A binder for this site on a PadR N-terminal domain-containing transcription regulator from Bacillota faces a mixed surface. Aromatic rings, which can be buried away from water, lie among lysines, arginines and glutamates, whose charges are costly to bury without a partner.

The target sequence is: MNCDEIVSGLILEFRRGTLIMVVLAQLNKPMYGYSLIKELEGKGISIEGNTLYPLLRRLESQGLLKSEWETDETKPRKYYIITEDGKLVYKKIKAHWEKFSQSINALMEVE

The starting design, a 93-residue minibinder, is: NKEKEIKIKKKSEFLSYILENSKLKNSKAKKIIKSAPSLLNGDPASRKKAKKIIASAKKELEKEIERIPADSEEKFDAMDLLTFLEEIIKLLQ

Predicted starting complex, target first:
Amino acid sequence: MNCDEIVSGLILEFRRGTLIMVVLAQLNKPMYGYSLIKELEGKGISIEGNTLYPLLRRLESQGLLKSEWETDETKPRKYYIITEDGKLVYKKIKAHWEKFSQSINALMEVE
Amino acid sequence: NKEKEIKIKKKSEFLSYILENSKLKNSKAKKIIKSAPSLLNGDPASRKKAKKIIASAKKELEKEIERIPADSEEKFDAMDLLTFLEEIIKLLQ
């Protein structure tokens, strides 16, 4: 049995469900993808660009983020920021997460 | 329509800008897409050719991105270019 591979796969599934909240929380200010990855790493959340960029595109297509190309830098970059709809969604999913995590913790403490 | 034509022209100009300022090294995708900006500004036949070139470059870029080291600025430059190519393809549909 390769315990480490099984654990890694399960952690990936867990992260998939929570990453959206983390990304929305960080995008209360304009950020581009590289900066967002570095910010998350500084807060202990490791994520690859191959995972983050498709998520950003999905959130934009859902109307939760907006993006624009910045040309005033030495090289062009696309930045993202949360929309008003995104802020509403974030508030609701954060509240659900807080209740869900309390329930999960209570269930795991039994026995 | 005129709004779509203006958008295509702006995308062509920005594509040229991105390609000139890209930090991608020895990129096959960049070679493939080199003619796309001028083709986007051409007649409908030229634009169809540009769409095919952009789609081909996107496929190649996806492969190149997998080989670029994680956490490098080159990888994120490549991902930004990939994102822009997807925007052009969507506009041309």

All structures and binding changes here are computed, not measured. Each candidate is built from and compared with the parent sequence, meaning the best design so far. The starting design cannot be placed reliably on the target, so its residues have no known contacts.

The first candidate carries K75Q, replacing a positive charge in the binder's helix 4 with a neutral amide. Predicted binding is essentially unchanged. The binder still has no settled position, and the mutation is not kept.

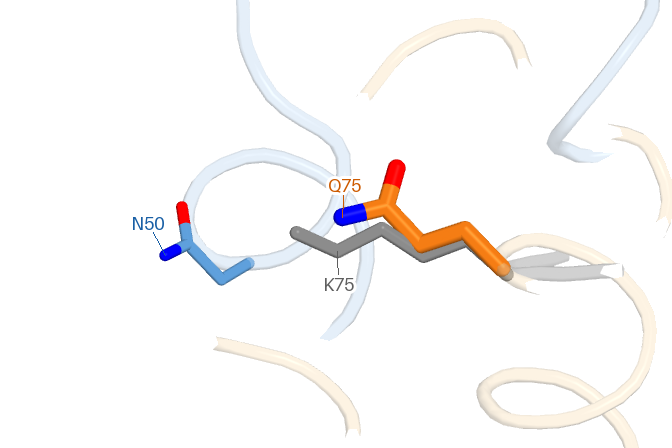
K75Q is shown with target Asn50, with the old side chain gray, the new one orange and target residues blue, as in every close-up. Dashes in these pictures mark polar contacts in a single prediction; the discussion ignores those that don't recur across predictions.

The next candidate pairs I65K, which adds a charge to helix 3, with E87A, which removes one from helix 4. It is predicted to bind more weakly. Without a trustworthy complex, contacts cannot explain the loss, and the parent sequence stands.

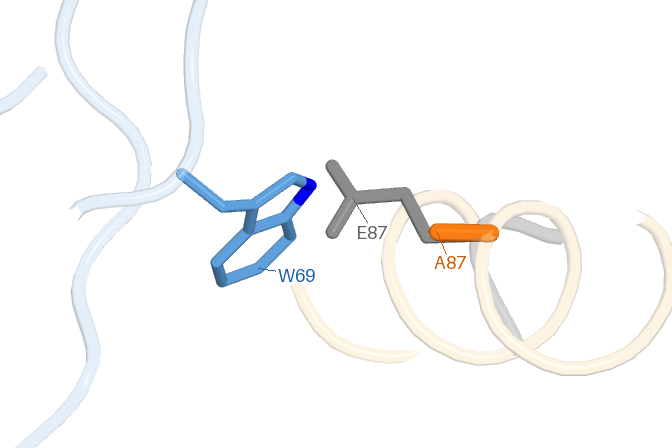
E87A is shown with target Trp69, with the old binder overlaid on the new pose.

Y17F, F76Y and E87K together remove a hydroxyl from a ring in helix 1, add one to a ring in helix 4, and reverse the charge at position 87. The modelled interaction gets weaker. Placement remains uncertain, and no single mutation can be blamed.

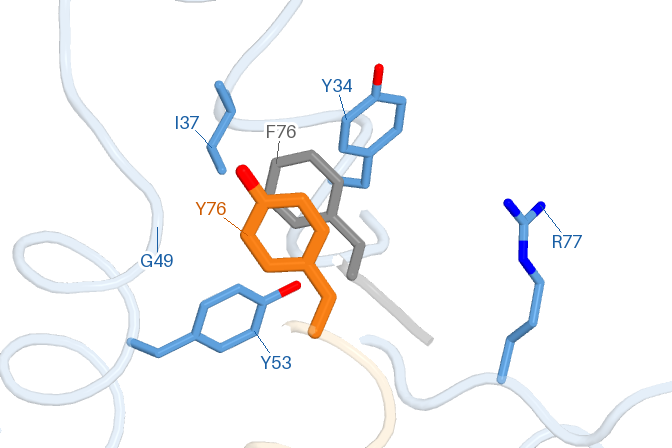
F76Y is shown with target Tyr34, Ile37, Gly49, Tyr53 and Arg77.

Y17I and M79L put branched aliphatic side chains in place of a tyrosine in helix 1 and a methionine in helix 4. The result is a large predicted gain, and this candidate becomes the parent sequence. The binder now adopts a defined position, with Ile17 against target Pro76 and Leu79 against target Gly49 and Tyr53. Proline offers a compact nonpolar ring, while glycine leaves room for a leucine to approach the nearby tyrosine. Better hydrophobic fit is a likely reason, though the two contributions cannot be separated.

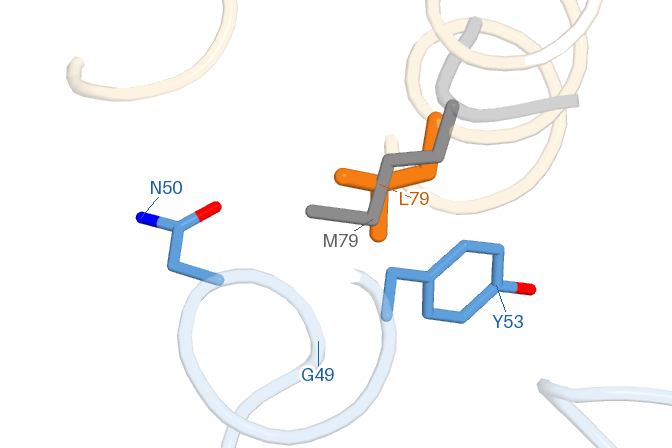
M79L is shown with target Gly49, Asn50 and Tyr53.

E66A, F76Y and E87W come next. In the parent sequence, Glu66 only grazes target Asn50, Phe76 rests on target Tyr34 and Ile37, and Glu87 lies against target Trp69, hydrogen bonding to it and forming a salt bridge with target Lys78. The candidate is predicted to bind far more weakly, and it loses its defined position. Tryptophan cannot replace the charge pair, and the added hydroxyl at 76 may be awkward to bury; either could contribute.

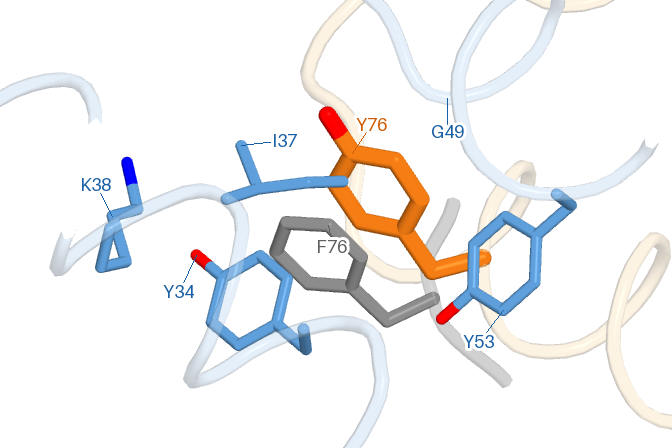
F76Y is shown with target Tyr34, Ile37, Lys38, Gly49 and Tyr53.

Another candidate combines I18L, K23Y and E87T. Binder Ile18 touches target Pro76, the loop residue Lys23 brushes target Lys75, and Glu87 holds target Trp69 and Lys78. A large predicted loss follows, with no dependable arrangement of the complex. Threonine can hydrogen bond but is short and uncharged, so it may be a poor substitute at 87, although the other mutations could also matter.

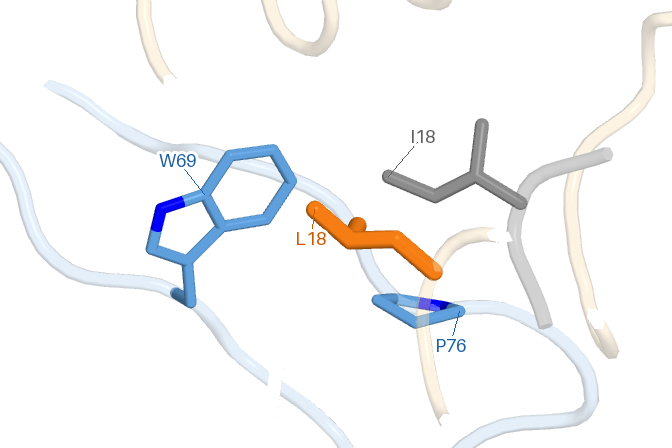
I18L is shown with target Trp69 and Pro76.

L79V alone shortens the binder side chain that meets target Gly49 and Tyr53. The modelled interaction gets much weaker, and the binder can no longer be placed with confidence. Valine is still hydrophobic, but it branches next to the backbone, reaches less far and is less favorable in a helix. This position seems to need leucine's shape as well as its nonpolar character.

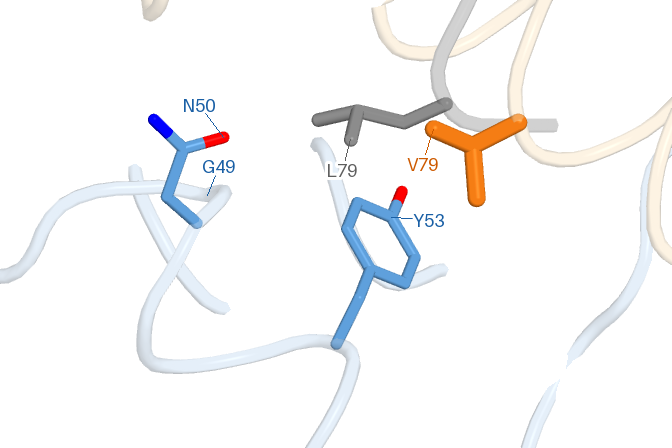
L79V is shown with target Gly49, Asn50 and Tyr53.

E73A and F76L both alter helix 4, where Glu73 forms a salt bridge with target Lys75 and Phe76 covers target Tyr34 and Ile37. The pair is predicted to diminish binding sharply. No reliable contacts can be assigned; giving up a charge pair and an aromatic surface at once may be more than the interface can absorb.

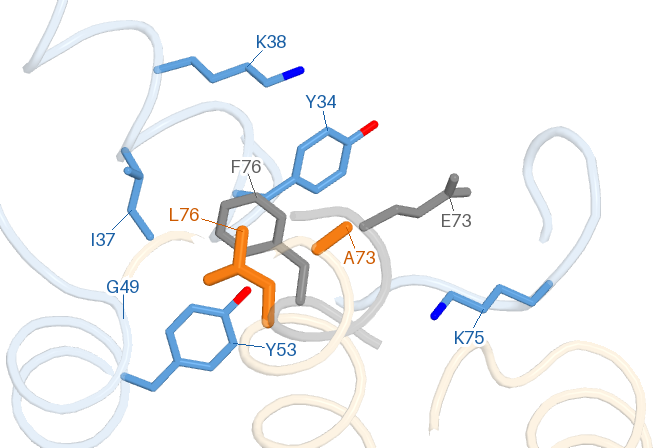
F76L and E73A are shown with target Tyr34, Ile37, Lys38, Gly49, Tyr53 and Lys75.

K75Y and F84R change binder Lys75, which is in marginal contact with target Asn50, and binder Phe84, which leans on target Trp69. This candidate shows a large predicted loss and has no clear binding mode. A charged arginine may cover the tryptophan less well than a phenyl ring does, but the bulky tyrosine at 75 cannot be ruled out.

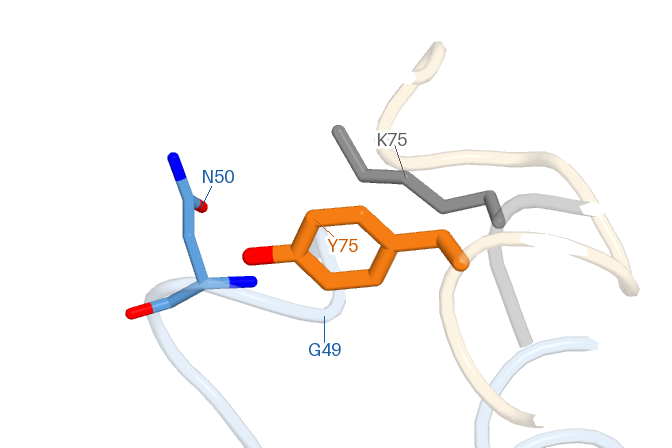
K75Y is shown with target Gly49 and Asn50.

I65V, D77H and E86K arrive together. Binder Ile65 skims target Asn50, Asp77 pairs with target Lys75, and Glu86 lies along target Arg57 and forms a salt bridge with it. Binding is predicted to be far weaker, and the geometry becomes uncertain. Removing two acids that face basic target residues plausibly spoils the charge match, but this candidate cannot show which change matters.

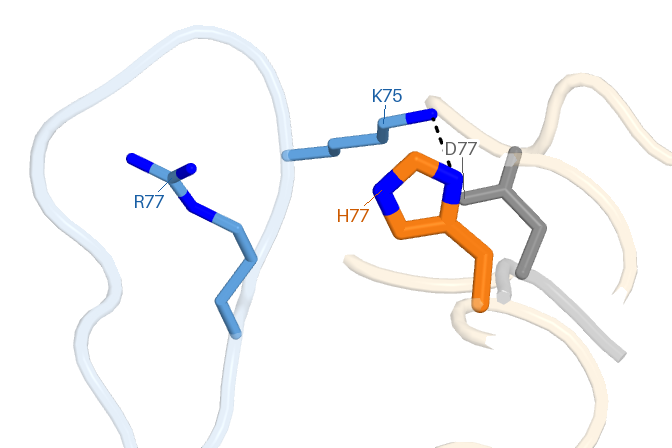
D77H is shown with target Lys75 and Arg77.

E87V on its own replaces the binder carboxylate that engages target Trp69 and Lys78 with a small hydrophobic group. The predicted loss is large, leaving no well-defined complex. Valine's side chain can make neither the hydrogen bond nor the salt bridge, which suggests that these polar contacts help hold the binder in place.

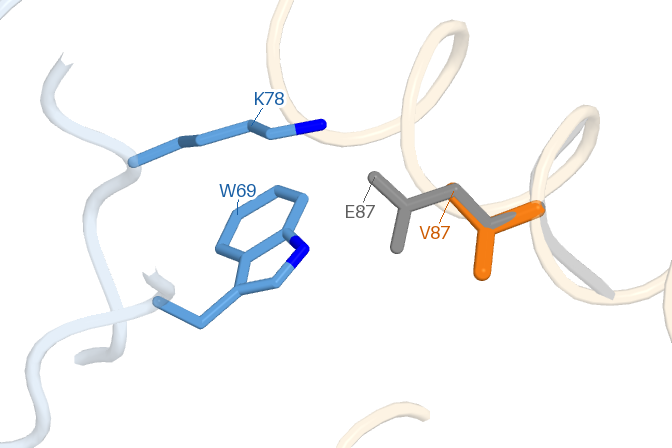
E87V is shown with target Trp69 and Lys78, with the variant overlaid on the earlier design's pose.

E87L offers the same target residues, Trp69 and Lys78, a longer nonpolar side chain. The modelled interaction again gets much weaker, and placement is unreliable. Because leucine suits helices well, the missing carboxylate explains both results better than valine's poor helix preference does.

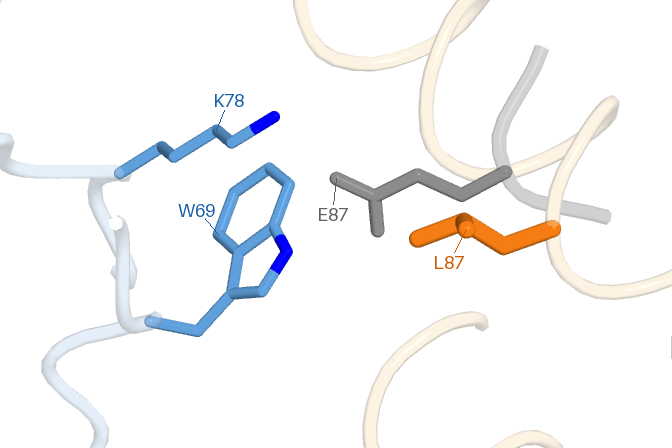
E87L is shown with target Trp69 and Lys78.

The following candidate carries N21Y, F76I and T83Q. Binder Asn21 sits against target Lys75, Phe76 against target Tyr34 and Ile37, and Thr83 touches target Trp69 while hydrogen bonding to target Arg57. Together the mutations are predicted to diminish binding greatly, and the binder has no consistent orientation. Larger side chains at 21 and 83 could crowd the interface, and isoleucine lacks the flat ring at 76, but these possibilities cannot be told apart.

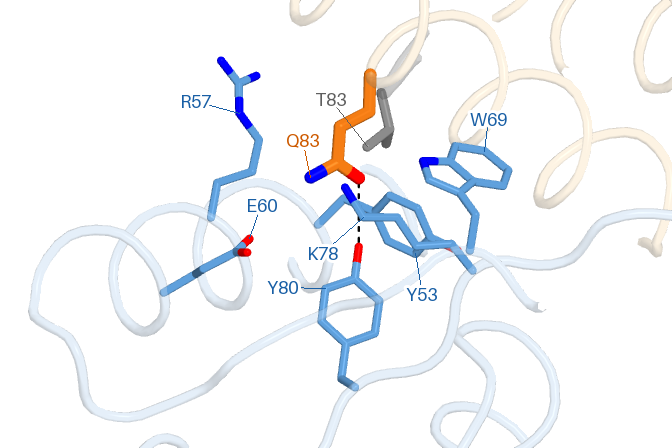
T83Q is shown with target Tyr53, Arg57, Glu60, Trp69, Lys78 and Tyr80.

E73D and F76L shorten the binder acid that pairs with target Lys75 and replace the ring over target Tyr34 and Ile37. The candidate is predicted to bind more weakly, though the complex stays defined. Asp73 now hydrogen bonds to target Tyr34, and Leu76 contacts target Tyr34, Ile37 and Tyr53. Binder Ala70 settles against target Glu48, while binder Asp71 loses both its salt bridge with target Lys38 and its closeness to the like-charged target Glu41. The loss is smaller than when E73A accompanied F76L, suggesting that aspartate serves better than alanine at 73, at least alongside Leu76.

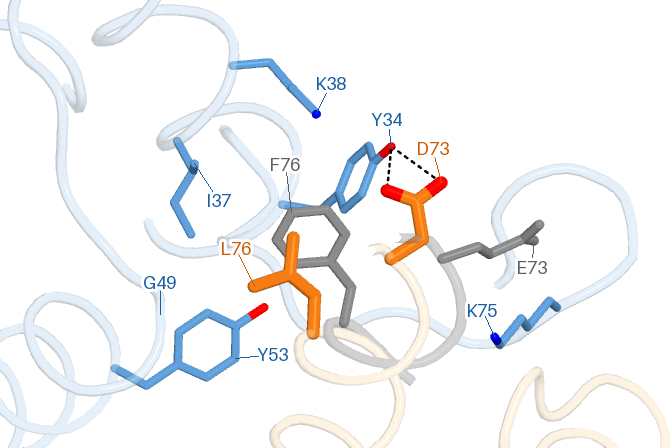
F76L and E73D are shown with target Tyr34, Ile37, Lys38, Gly49, Tyr53 and Lys75.

I17Q and E87M put a polar amide where binder Ile17 meets target Pro76, and a nonpolar chain where Glu87 meets target Trp69 and Lys78. The outcome is a large predicted loss with no credible docked arrangement. Losing the acid may be enough, as with valine and leucine, so the cost of glutamine at 17 stays unknown.

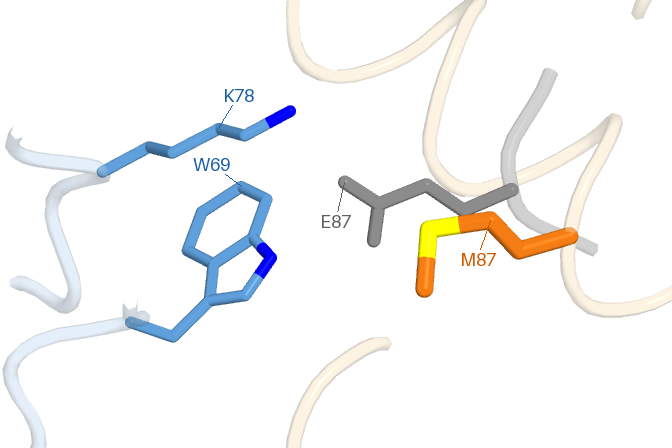
E87M is shown with target Trp69 and Lys78.

N21L and F84M change the binder residues lying against target Lys75 and Trp69, respectively. The modelled interaction weakens, and the binder shifts. Leu21 finds no lasting partner, whereas Met84 still reaches the tryptophan. Binder Phe76 gains contact with target Gly33 and Gly49, but the salt bridges from Asp71 to target Lys38 and from Glu73 to target Lys75 disappear. Asparagine may suit the target's loop better than leucine does, or methionine may be an imperfect stand-in for the ring.

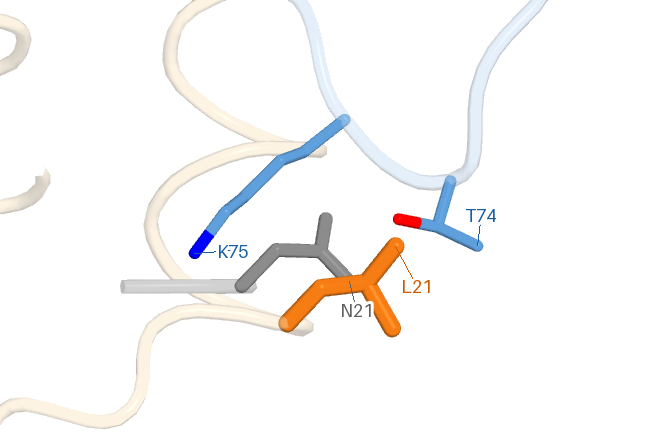
N21L is shown with target Thr74 and Lys75.

E87D takes one methylene out of the binder side chain that engages target Trp69 and Lys78. This candidate is predicted to bind far more tightly and becomes the parent sequence. Asp87 keeps the hydrogen bond and the salt bridge, although it no longer presses against the tryptophan. Binder Ile17 gains contact with target Lys75, while Asp71 and Glu73 lose their salt bridges to target Lys38 and Lys75. The credit belongs to this one mutation, perhaps because a shorter, less flexible acid makes the same polar contacts at a lower cost in motion.

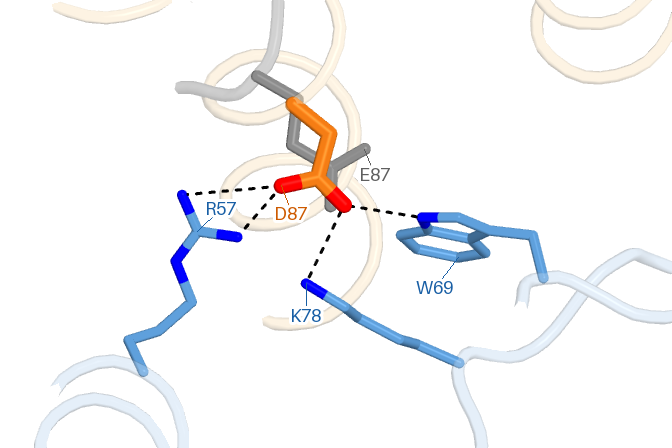
E87D is shown with target Arg57, Trp69 and Lys78.

A70E, K75Q and E86K are then applied. The binder's loop residue Ala70 grazes target Glu48, its Lys75 brushes target Asn50, and its Glu86 lies against target Arg57 in a salt bridge. The combination is predicted to boost binding and is carried forward. Glu70 rests against target Glu48 despite their like charges, Gln75 lightly meets target Gly49 and Asn50, and Lys86 stays against target Arg57 without the salt bridge. These local contacts do not readily explain the gain, though the restored salt bridge between binder Asp71 and target Lys38 may help. E86K also appeared in an earlier large predicted loss, a reminder that a group's outcome is no verdict on each member.

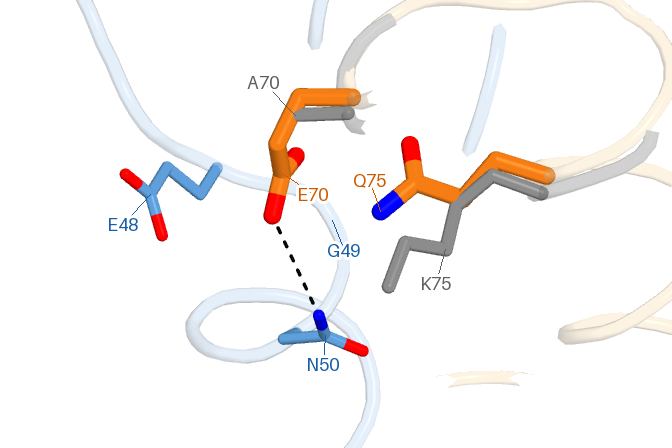
A70E and K75Q are shown with target Glu48, Gly49 and Asn50.

This candidate is the best overall. It carries Y17I, A70E, K75Q, M79L, E86K and E87D, has a confidently modelled interface, and is predicted to bind far more tightly than the starting design.

Its sequence is: NKEKEIKIKKKSEFLSIILENSKLKNSKAKKIIKSAPSLLNGDPASRKKAKKIIASAKKELEKEIERIPEDSEEQFDALDLLTFLKDIIKLLQ

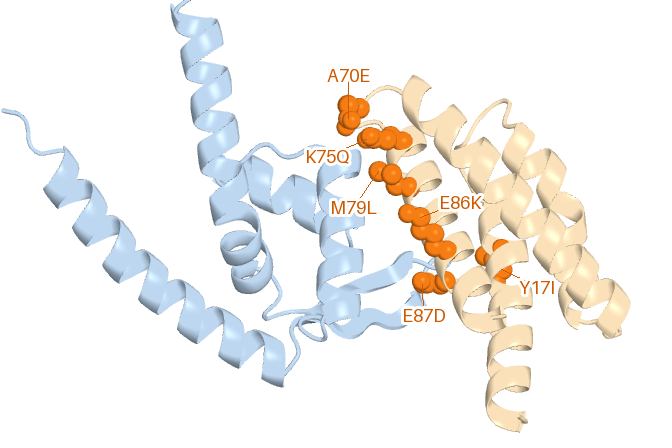
The whole final complex is shown with the target pale blue, the binder pale orange and the side chains that differ from the start as orange spheres.

The predictions favor a binder whose helix 4 carries most of the interface. Its nonpolar contacts come from Phe76 on target Tyr34 and Ile37, Leu79 on target Gly49 and Tyr53, and Thr83 and Phe84 on target Trp69. Helix 1 adds support: Phe14, Ile17 and Ile18 gather around target Pro76, and Asn21 makes a backbone hydrogen bond with target Lys75. Leucine at 79 is backed by a single mutation, whereas the case for isoleucine at 17 and phenylalanine at 76 and 84 rests on grouped changes.

The predictions also favor acids facing the target's basic residues. The clearest preference is for aspartate at binder position 87, which in the final model hydrogen bonds to target Trp69 and pairs with target Arg57 and Lys78. Binder Asp77 pairs with target Lys75 and Arg77, Asp80 pairs with target Arg77 and hydrogen bonds to target Tyr53, and Asp71 pairs with target Lys38. Binder positions 70, 75 and 86 appear to allow some change. The changes most clearly disfavored are removing the carboxylate at 87 and shortening Leu79 to valine, and every candidate that replaces Phe76 or Phe84 is also predicted to bind more weakly.